A loop proline sits near an exposed helical leucine and several charged side chains at this site on deoxyribose-phosphate aldolase from Desulfotalea psychrophila. The binder is a helical minibinder of 68 residues. All structures and binding effects here are model predictions, and experiments might show otherwise.

Target sequence: MNTIISPKEIALYIDHTLLKPEASPAAIRTLCAEAREYSFKTVCVNSCYVPLCVEELQACPVDVCSVVGFPLGAMLSSAKAYEAKLAVAAGADEIDMVINIGLLKAGELEAVRADIETVFAACGEADLKVIIETGLLSDAEKKSVCQICKEVGVAFVKTSTGFGHGGATVADVELMRAVVGERCKVKASGGVRNLADARALIAAGANRIGASAGIAIVNGEEVPPSR

Starting binder: DYLMREIKKELKKLEDFYEDAVRKGDARLAKEVANVILNGKRSAQTHPEKLEKILNDLKGAVEYLRSQ

Predicted structure:
Amino acid sequence: MNTIISPKEIALYIDHTLLKPEASPAAIRTLCAEAREYSFKTVCVNSCYVPLCVEELQACPVDVCSVVGFPLGAMLSSAKAYEAKLAVAAGADEIDMVINIGLLKAGELEAVRADIETVFAACGEADLKVIIETGLLSDAEKKSVCQICKEVGVAFVKTSTGFGHGGATVADVELMRAVVGERCKVKASGGVRNLADARALIAAGANRIGASAGIAIVNGEEVPPSR
Amino acid sequence: DYLMREIKKELKKLEDFYEDAVRKGDARLAKEVANVILNGKRSAQTHPEKLEKILNDLKGAVEYLRSQ
């Protein structure tokens, strides 16, 4: 039997997200103002906007999250690590990386582990979340990479970039939660558009929600699908 | 800046208590802890002149929760 989480409590889970390639500095300033108003956990942005977010959230307990190697994950580990290092130096509190999906599907588990370890080392004191892109993985592949994340000791395993087919599902969150136990937290992202979705994912074991629709979620509203 | 960083550390501890309360199905405790977190965040944002008092209040809440 699950505890019913109120709309205001959902704000504690929200990484308020703007990752579209056409996002402008003005849109990022609006994102930060919204996160301040609703007391969201973080803003989640591309690395070039970390300095702007740090400036906009000065004297505010909203954290800054940057993606790295996003969304493809098919970059050199040293390049992902360098992006993470620079984002942290600019003031990012959390880093979301994407795994090398192709190497995971090829069964190159030690290469997948080495990629994660390289970025993890570059994060310093910043929390690392590892996006596995669940919509492209089999259950066996999800279990393997979550086990790697658990053994490395990353802060979170994260479902989806939001830039592929499918998003967060209850089944995937449950699977990821089961593998990582209490060693890692779980971030659900991709297609989370309303309060009911957020509640279901949290009940399944999500500790964080990545969403661009955070305001609609905490207000109990629906966000229409994009045409 | 030092005080805001310390406040964020205490908020992170309270978030762990909140998540634990949710996992255990303790709805009353979860709501109480969530209110402490949300009120602390709002106070720090709207009353930057009181950050030391806010930090001390959050530390007191963490100590109380640990003693339970």

Each trial is compared with the parent, the best design so far, and edits carry forward only where stated.

In trial 1, the predicted outcome of A34V for target engagement is a loss. On binder helix 2, alanine rests against target E9, and valine also reaches target L12. Binder Y18 stops packing against both, suggesting that the branched side chain crowds its neighbour.

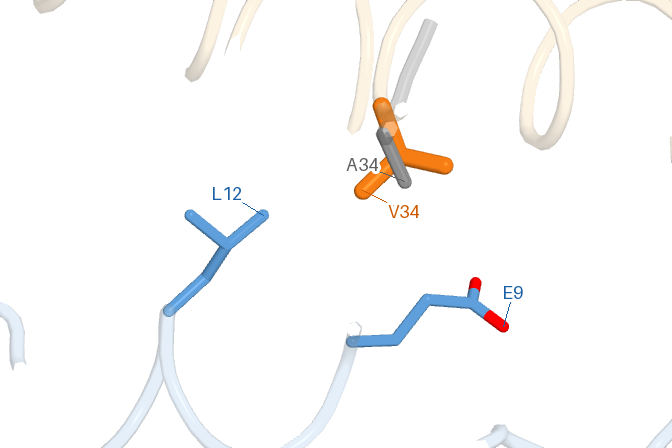
A34V beside target E9 and L12, with the old side chain gray, the new one orange and target residues blue. The close-ups each come from a single predicted structure, whose polar contacts are dashed; the description keeps to bonds found in a majority of the models.

Once L38E is introduced in trial 2, predicted binding becomes far weaker. This helix 2 leucine lies against target K8 and L12, whereas glutamate keeps only the lysine. Replacing a hydrophobic contact with a charge beside target L12 probably explains the cost.

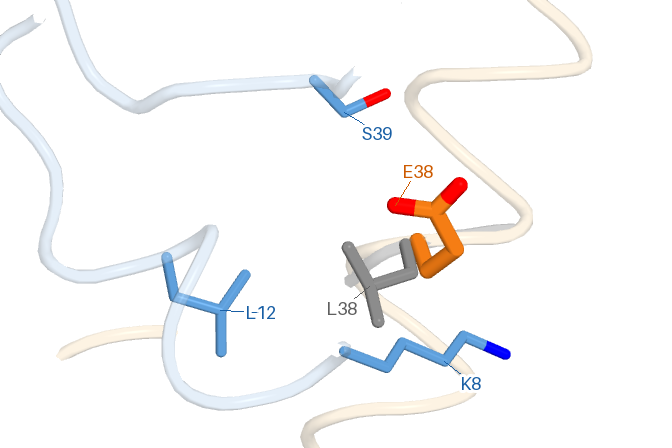
L38E with target K8, L12 and S39.

R42H, in trial 3, likely disfavors complex formation strongly. Arginine hydrogen-bonds from helix 2 to the backbone of target E37, while the shorter histidine finds no lasting partner. That lost bond alone does not explain so large a drop.

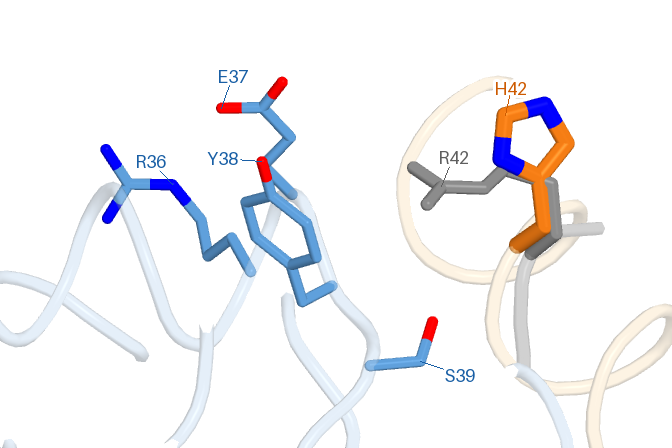
R42H near target R36 through S39.

In trial 4, the E15W/D16Q/Y18I/A34N variant is predicted to perform far worse than the parent. The edits remove the acids that pair with target K41 and K185, and the hydroxyl that bonds to target E9. The variant cannot be placed reliably, so its contacts are unknown and no single edit can be blamed.

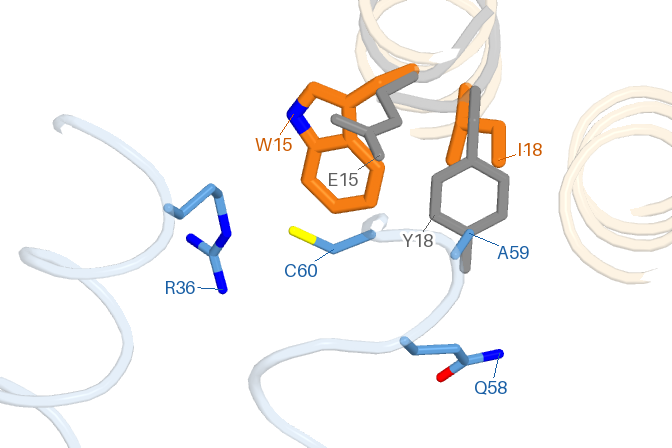
E15W and Y18I near target R36, Q58, A59 and C60, with the parent overlaid on the variant.

For Q45Y, in trial 5, the computed outcome is essentially no change. Glutamine on helix 2 touches target R36 and C60 and bonds to the arginine's backbone. Tyrosine keeps only the packing against target R36, so the other contacts appear dispensable or offset by small shifts elsewhere.

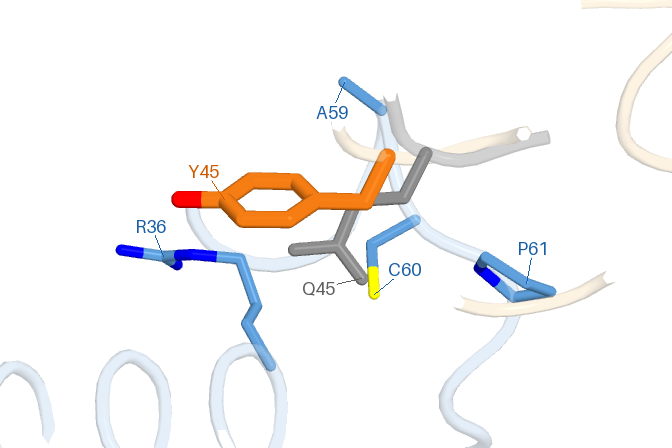
Q45Y among target R36, A59, C60 and P61.

With R23Q in trial 6, the modelled binder is neither tighter nor weaker. The helix 1 arginine only grazes target E182, and glutamine hydrogen-bonds to it. A bond at the rim may gain little because water competes for both partners.

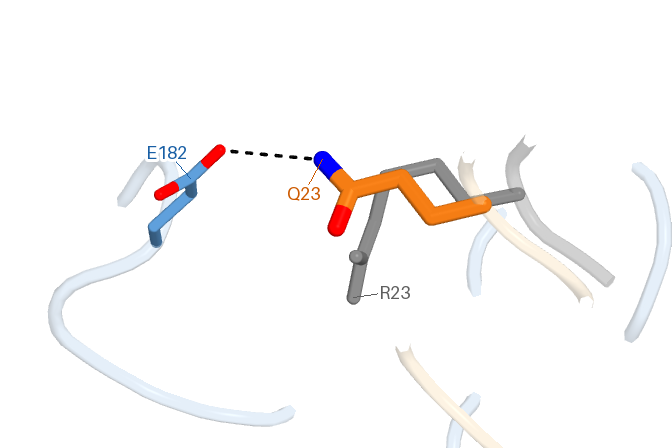
R23Q beside target E182.

D16Y/K31R/K41F/R42Q, in trial 7, likely disfavors the complex by a wide margin. The salt bridge from binder D16 to target K185 disappears and the binder docks differently. Its position 41 moves from target P61 to I5, its R31 pairs with target D63, and its Q42 meets target Y13 and N207. These contacts belong to another arrangement and say little about each edit alone.

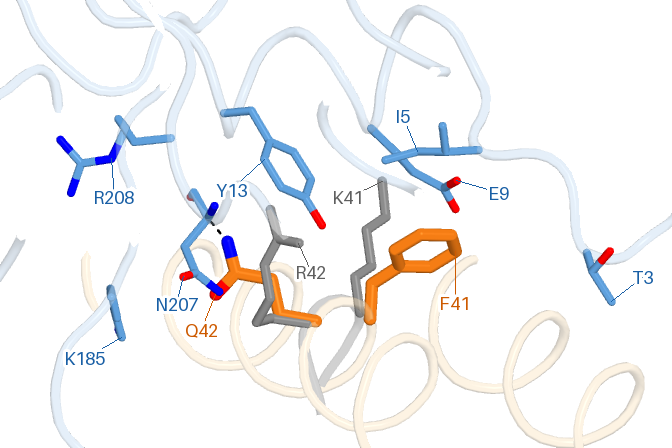
R42Q and K41F near target I5, Y13 and N207, with the parent overlaid on the variant.

The M4V/K8R/D16S/K31R variant of trial 8 is computed to do worse than the parent. Binder R8 keeps the bridge to target D63 and adds backbone hydrogen bonds, while binder R31 pairs with target E9. However, valine hardly reaches the target A59–P61 loop that methionine covers, and serine gives up target K185. The losses seem to outweigh the new polar contacts.

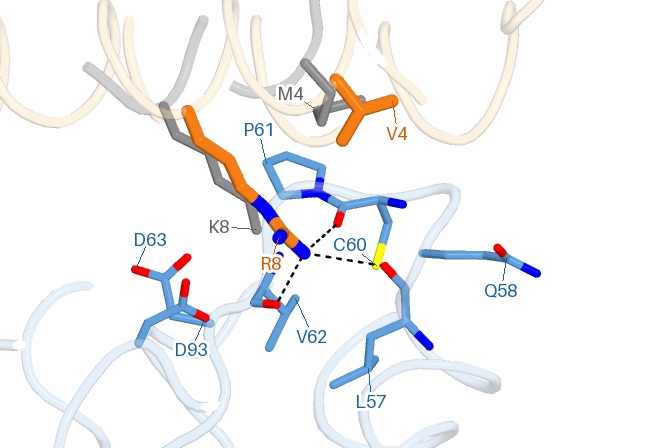
K8R and M4V with target L57, C60, P61, V62 and D63.

In trial 9, the predicted outcome of E19F is an improvement. This helix 1 position trades a salt bridge with target K185 for packing against target Y13 and N207. The ring plausibly buries more surface, while binder D16 still pairs with the lysine. E19F carries forward.

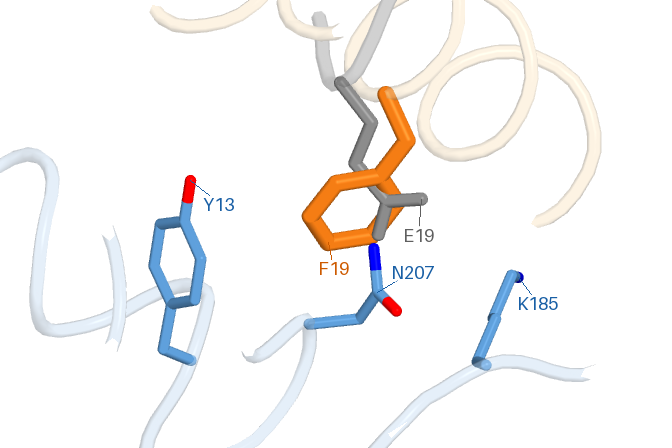
E19F with target Y13, K185 and N207.

Once M4W/K8P/R23A/A34R is introduced in trial 10, binding is expected to be far weaker. The binder loses its K8 and R23 salt bridges and settles in another orientation, where its R34 pairs with target D63 but lies close to the like charge of target K41. Proline may distort helix 1 and arginine may overfill position 34, though neither is tested alone.

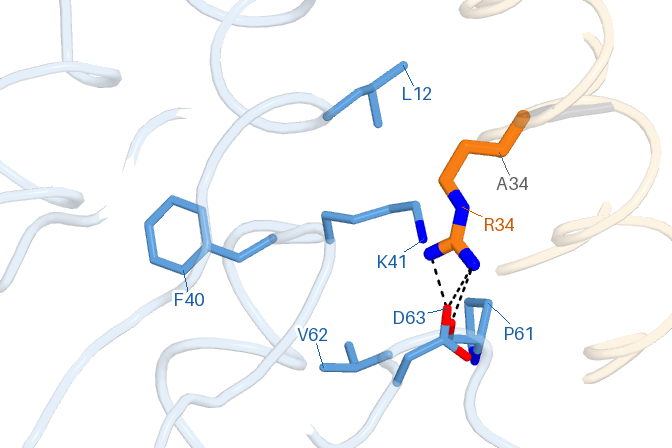
A34R near target L12, K41, P61 and D63, with the parent overlaid on the variant.

D16Y/F19I/I37M/Q45W, in trial 11, likely disfavors complex formation. Tyrosine loses the bridge to target K185, and isoleucine touches that lysine instead of target Y13 and N207. On helix 2, methionine retains target L12 and tryptophan lies across target R36, A59 and C60. The helix 1 losses are a plausible cause, but the effects cannot be separated.

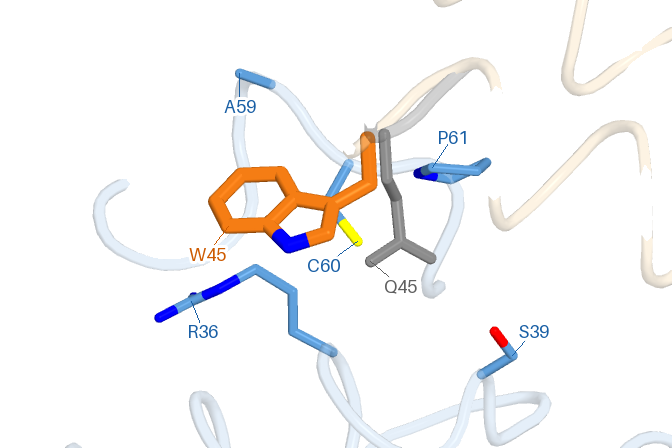
Q45W among target R36, A59, C60 and P61.

In trial 12, the R42E variant is predicted to perform on par with the parent. Glutamate reverses the charge and gives up hydrogen bonds to target S39 and the target E37 backbone. Those bonds therefore seem unnecessary in this parent, leaving the histidine result unexplained.

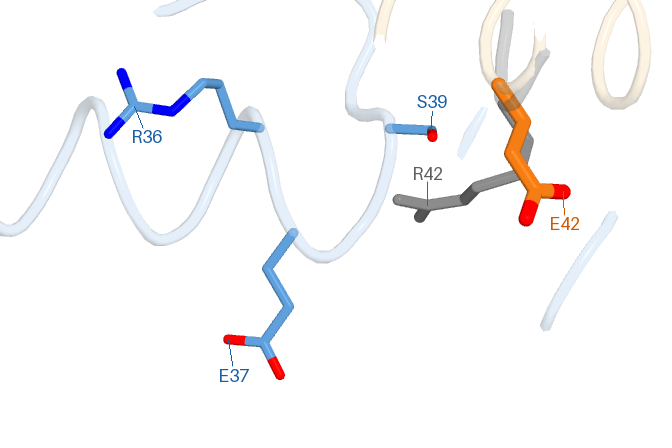
R42E near target R36, E37 and S39.

The computed outcome of E15Q/V33I/A44V/D57Y, in trial 13, is a large loss. In the parent, binder E15 pairs with target K41, binder A44 skims target A59 and P61, and the other two positions make no lasting contact. Valine might crowd that target loop, but with no trustworthy placement of the variant the cause stays open.

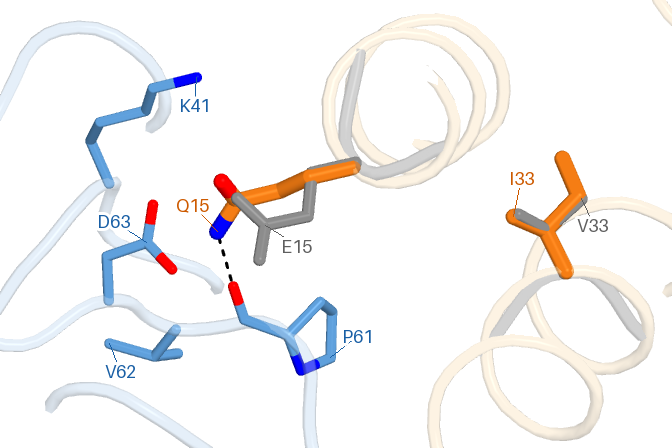
E15Q and V33I near target K41, P61 and D63, with the parent overlaid on the variant.

With R42Q in trial 14, predicted binding is neither tighter nor weaker. Glutamine merely brushes target S39, again suggesting that the arginine's hydrogen bonds can be spared.

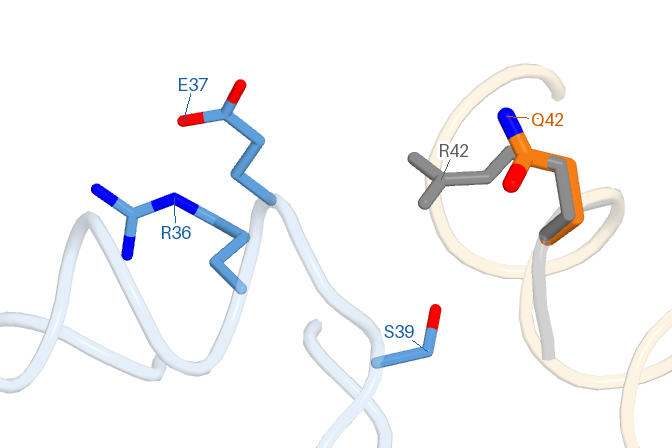
R42Q near target R36, E37 and S39.

Y18L, in trial 15, likely favors complex formation slightly. Tyrosine on helix 1 packs against and hydrogen-bonds to target E9 and Y13, while leucine sits against target L12 and Y13. A compact nonpolar side chain may suit this patch well enough to repay the lost bonds. Y18L carries forward.

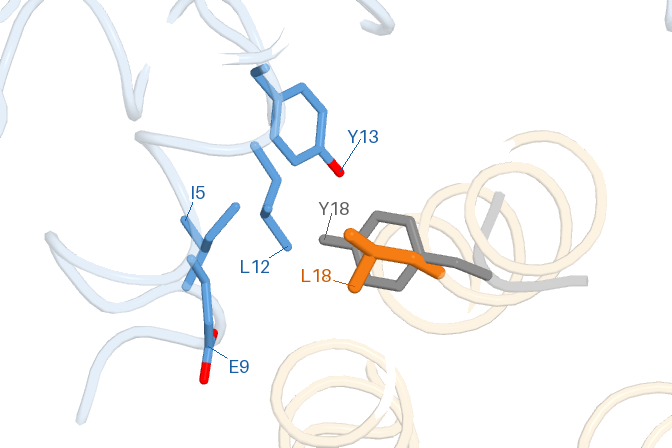
Y18L with target I5, E9, L12 and Y13.

In trial 16, the I37W variant is modelled to fare far worse than the parent. Isoleucine on helix 2 touches target L12, and tryptophan extends to target K41 as well. Binder E15 loses that lysine and binder L18 loses target L12, so the bulky ring probably displaces useful contacts.

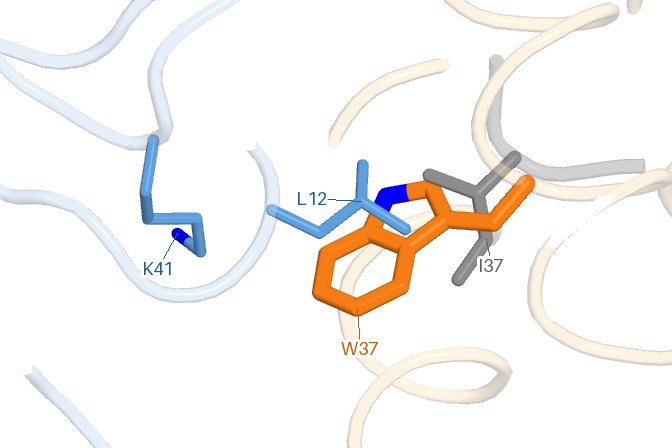
I37W beside target L12 and K41.

In trial 17, the predicted outcome of E15Q/F19E/D20N/K31E is a slight improvement. Binder Q15 loses its salt bridge but still lies against target K41, and it bonds to the target L12 backbone. The restored binder E19 regains the target K185 bridge while keeping phenylalanine's packing against target Y13 and N207, which may be why the reversal is tolerated. The backbone of binder E31 bonds to target E9, and binder N20 has no stable partner. No edit can take individual credit, and all four are kept.

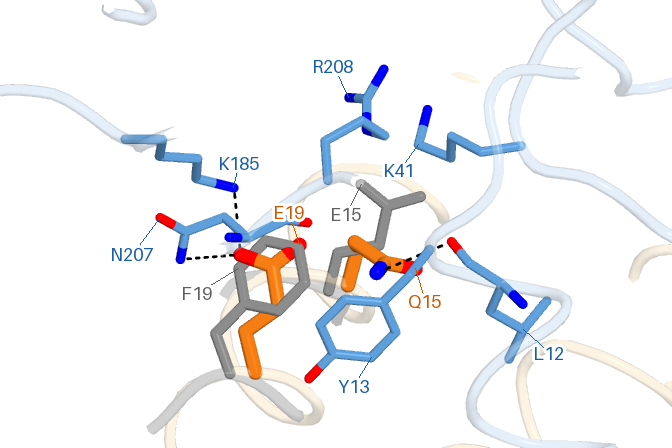
F19E and E15Q with target L12, Y13, K41, K185 and N207.

This variant is the best overall. It differs from the start by E15Q/Y18L/D20N/K31E and is predicted to bind far better.

Final binder: DYLMREIKKELKKLQDFLENAVRKGDARLAEEVANVILNGKRSAQTHPEKLEKILNDLKGAVEYLRSQ

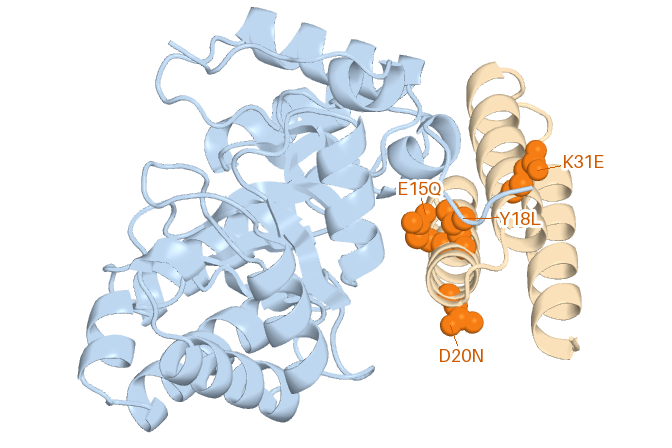
The final complex, with the target pale blue, the binder pale orange and side chains that differ from the start as orange spheres.

The predictions favor moderately sized nonpolar side chains around target L12 and Y13, supplied by binder L18, I37 and L38, with a small alanine at position 34. Binder M4, L11 and A44 cover target P61. Around these patches, the favored design pairs binder K8 with target D63 and D93, binder K12 with target D127, and binder D16 with target K185, although none of these bridges is tested alone. Binder position 19 does best when it reaches target Y13 and N207, as phenylalanine or, in the final context, glutamate.

Binder positions 23, 42 and 45 tolerate some variation, but histidine at 42 fares badly. The predictions also argue against an acid at 38, a bulky ring at 37 and added bulk at 34, all of which face target L12.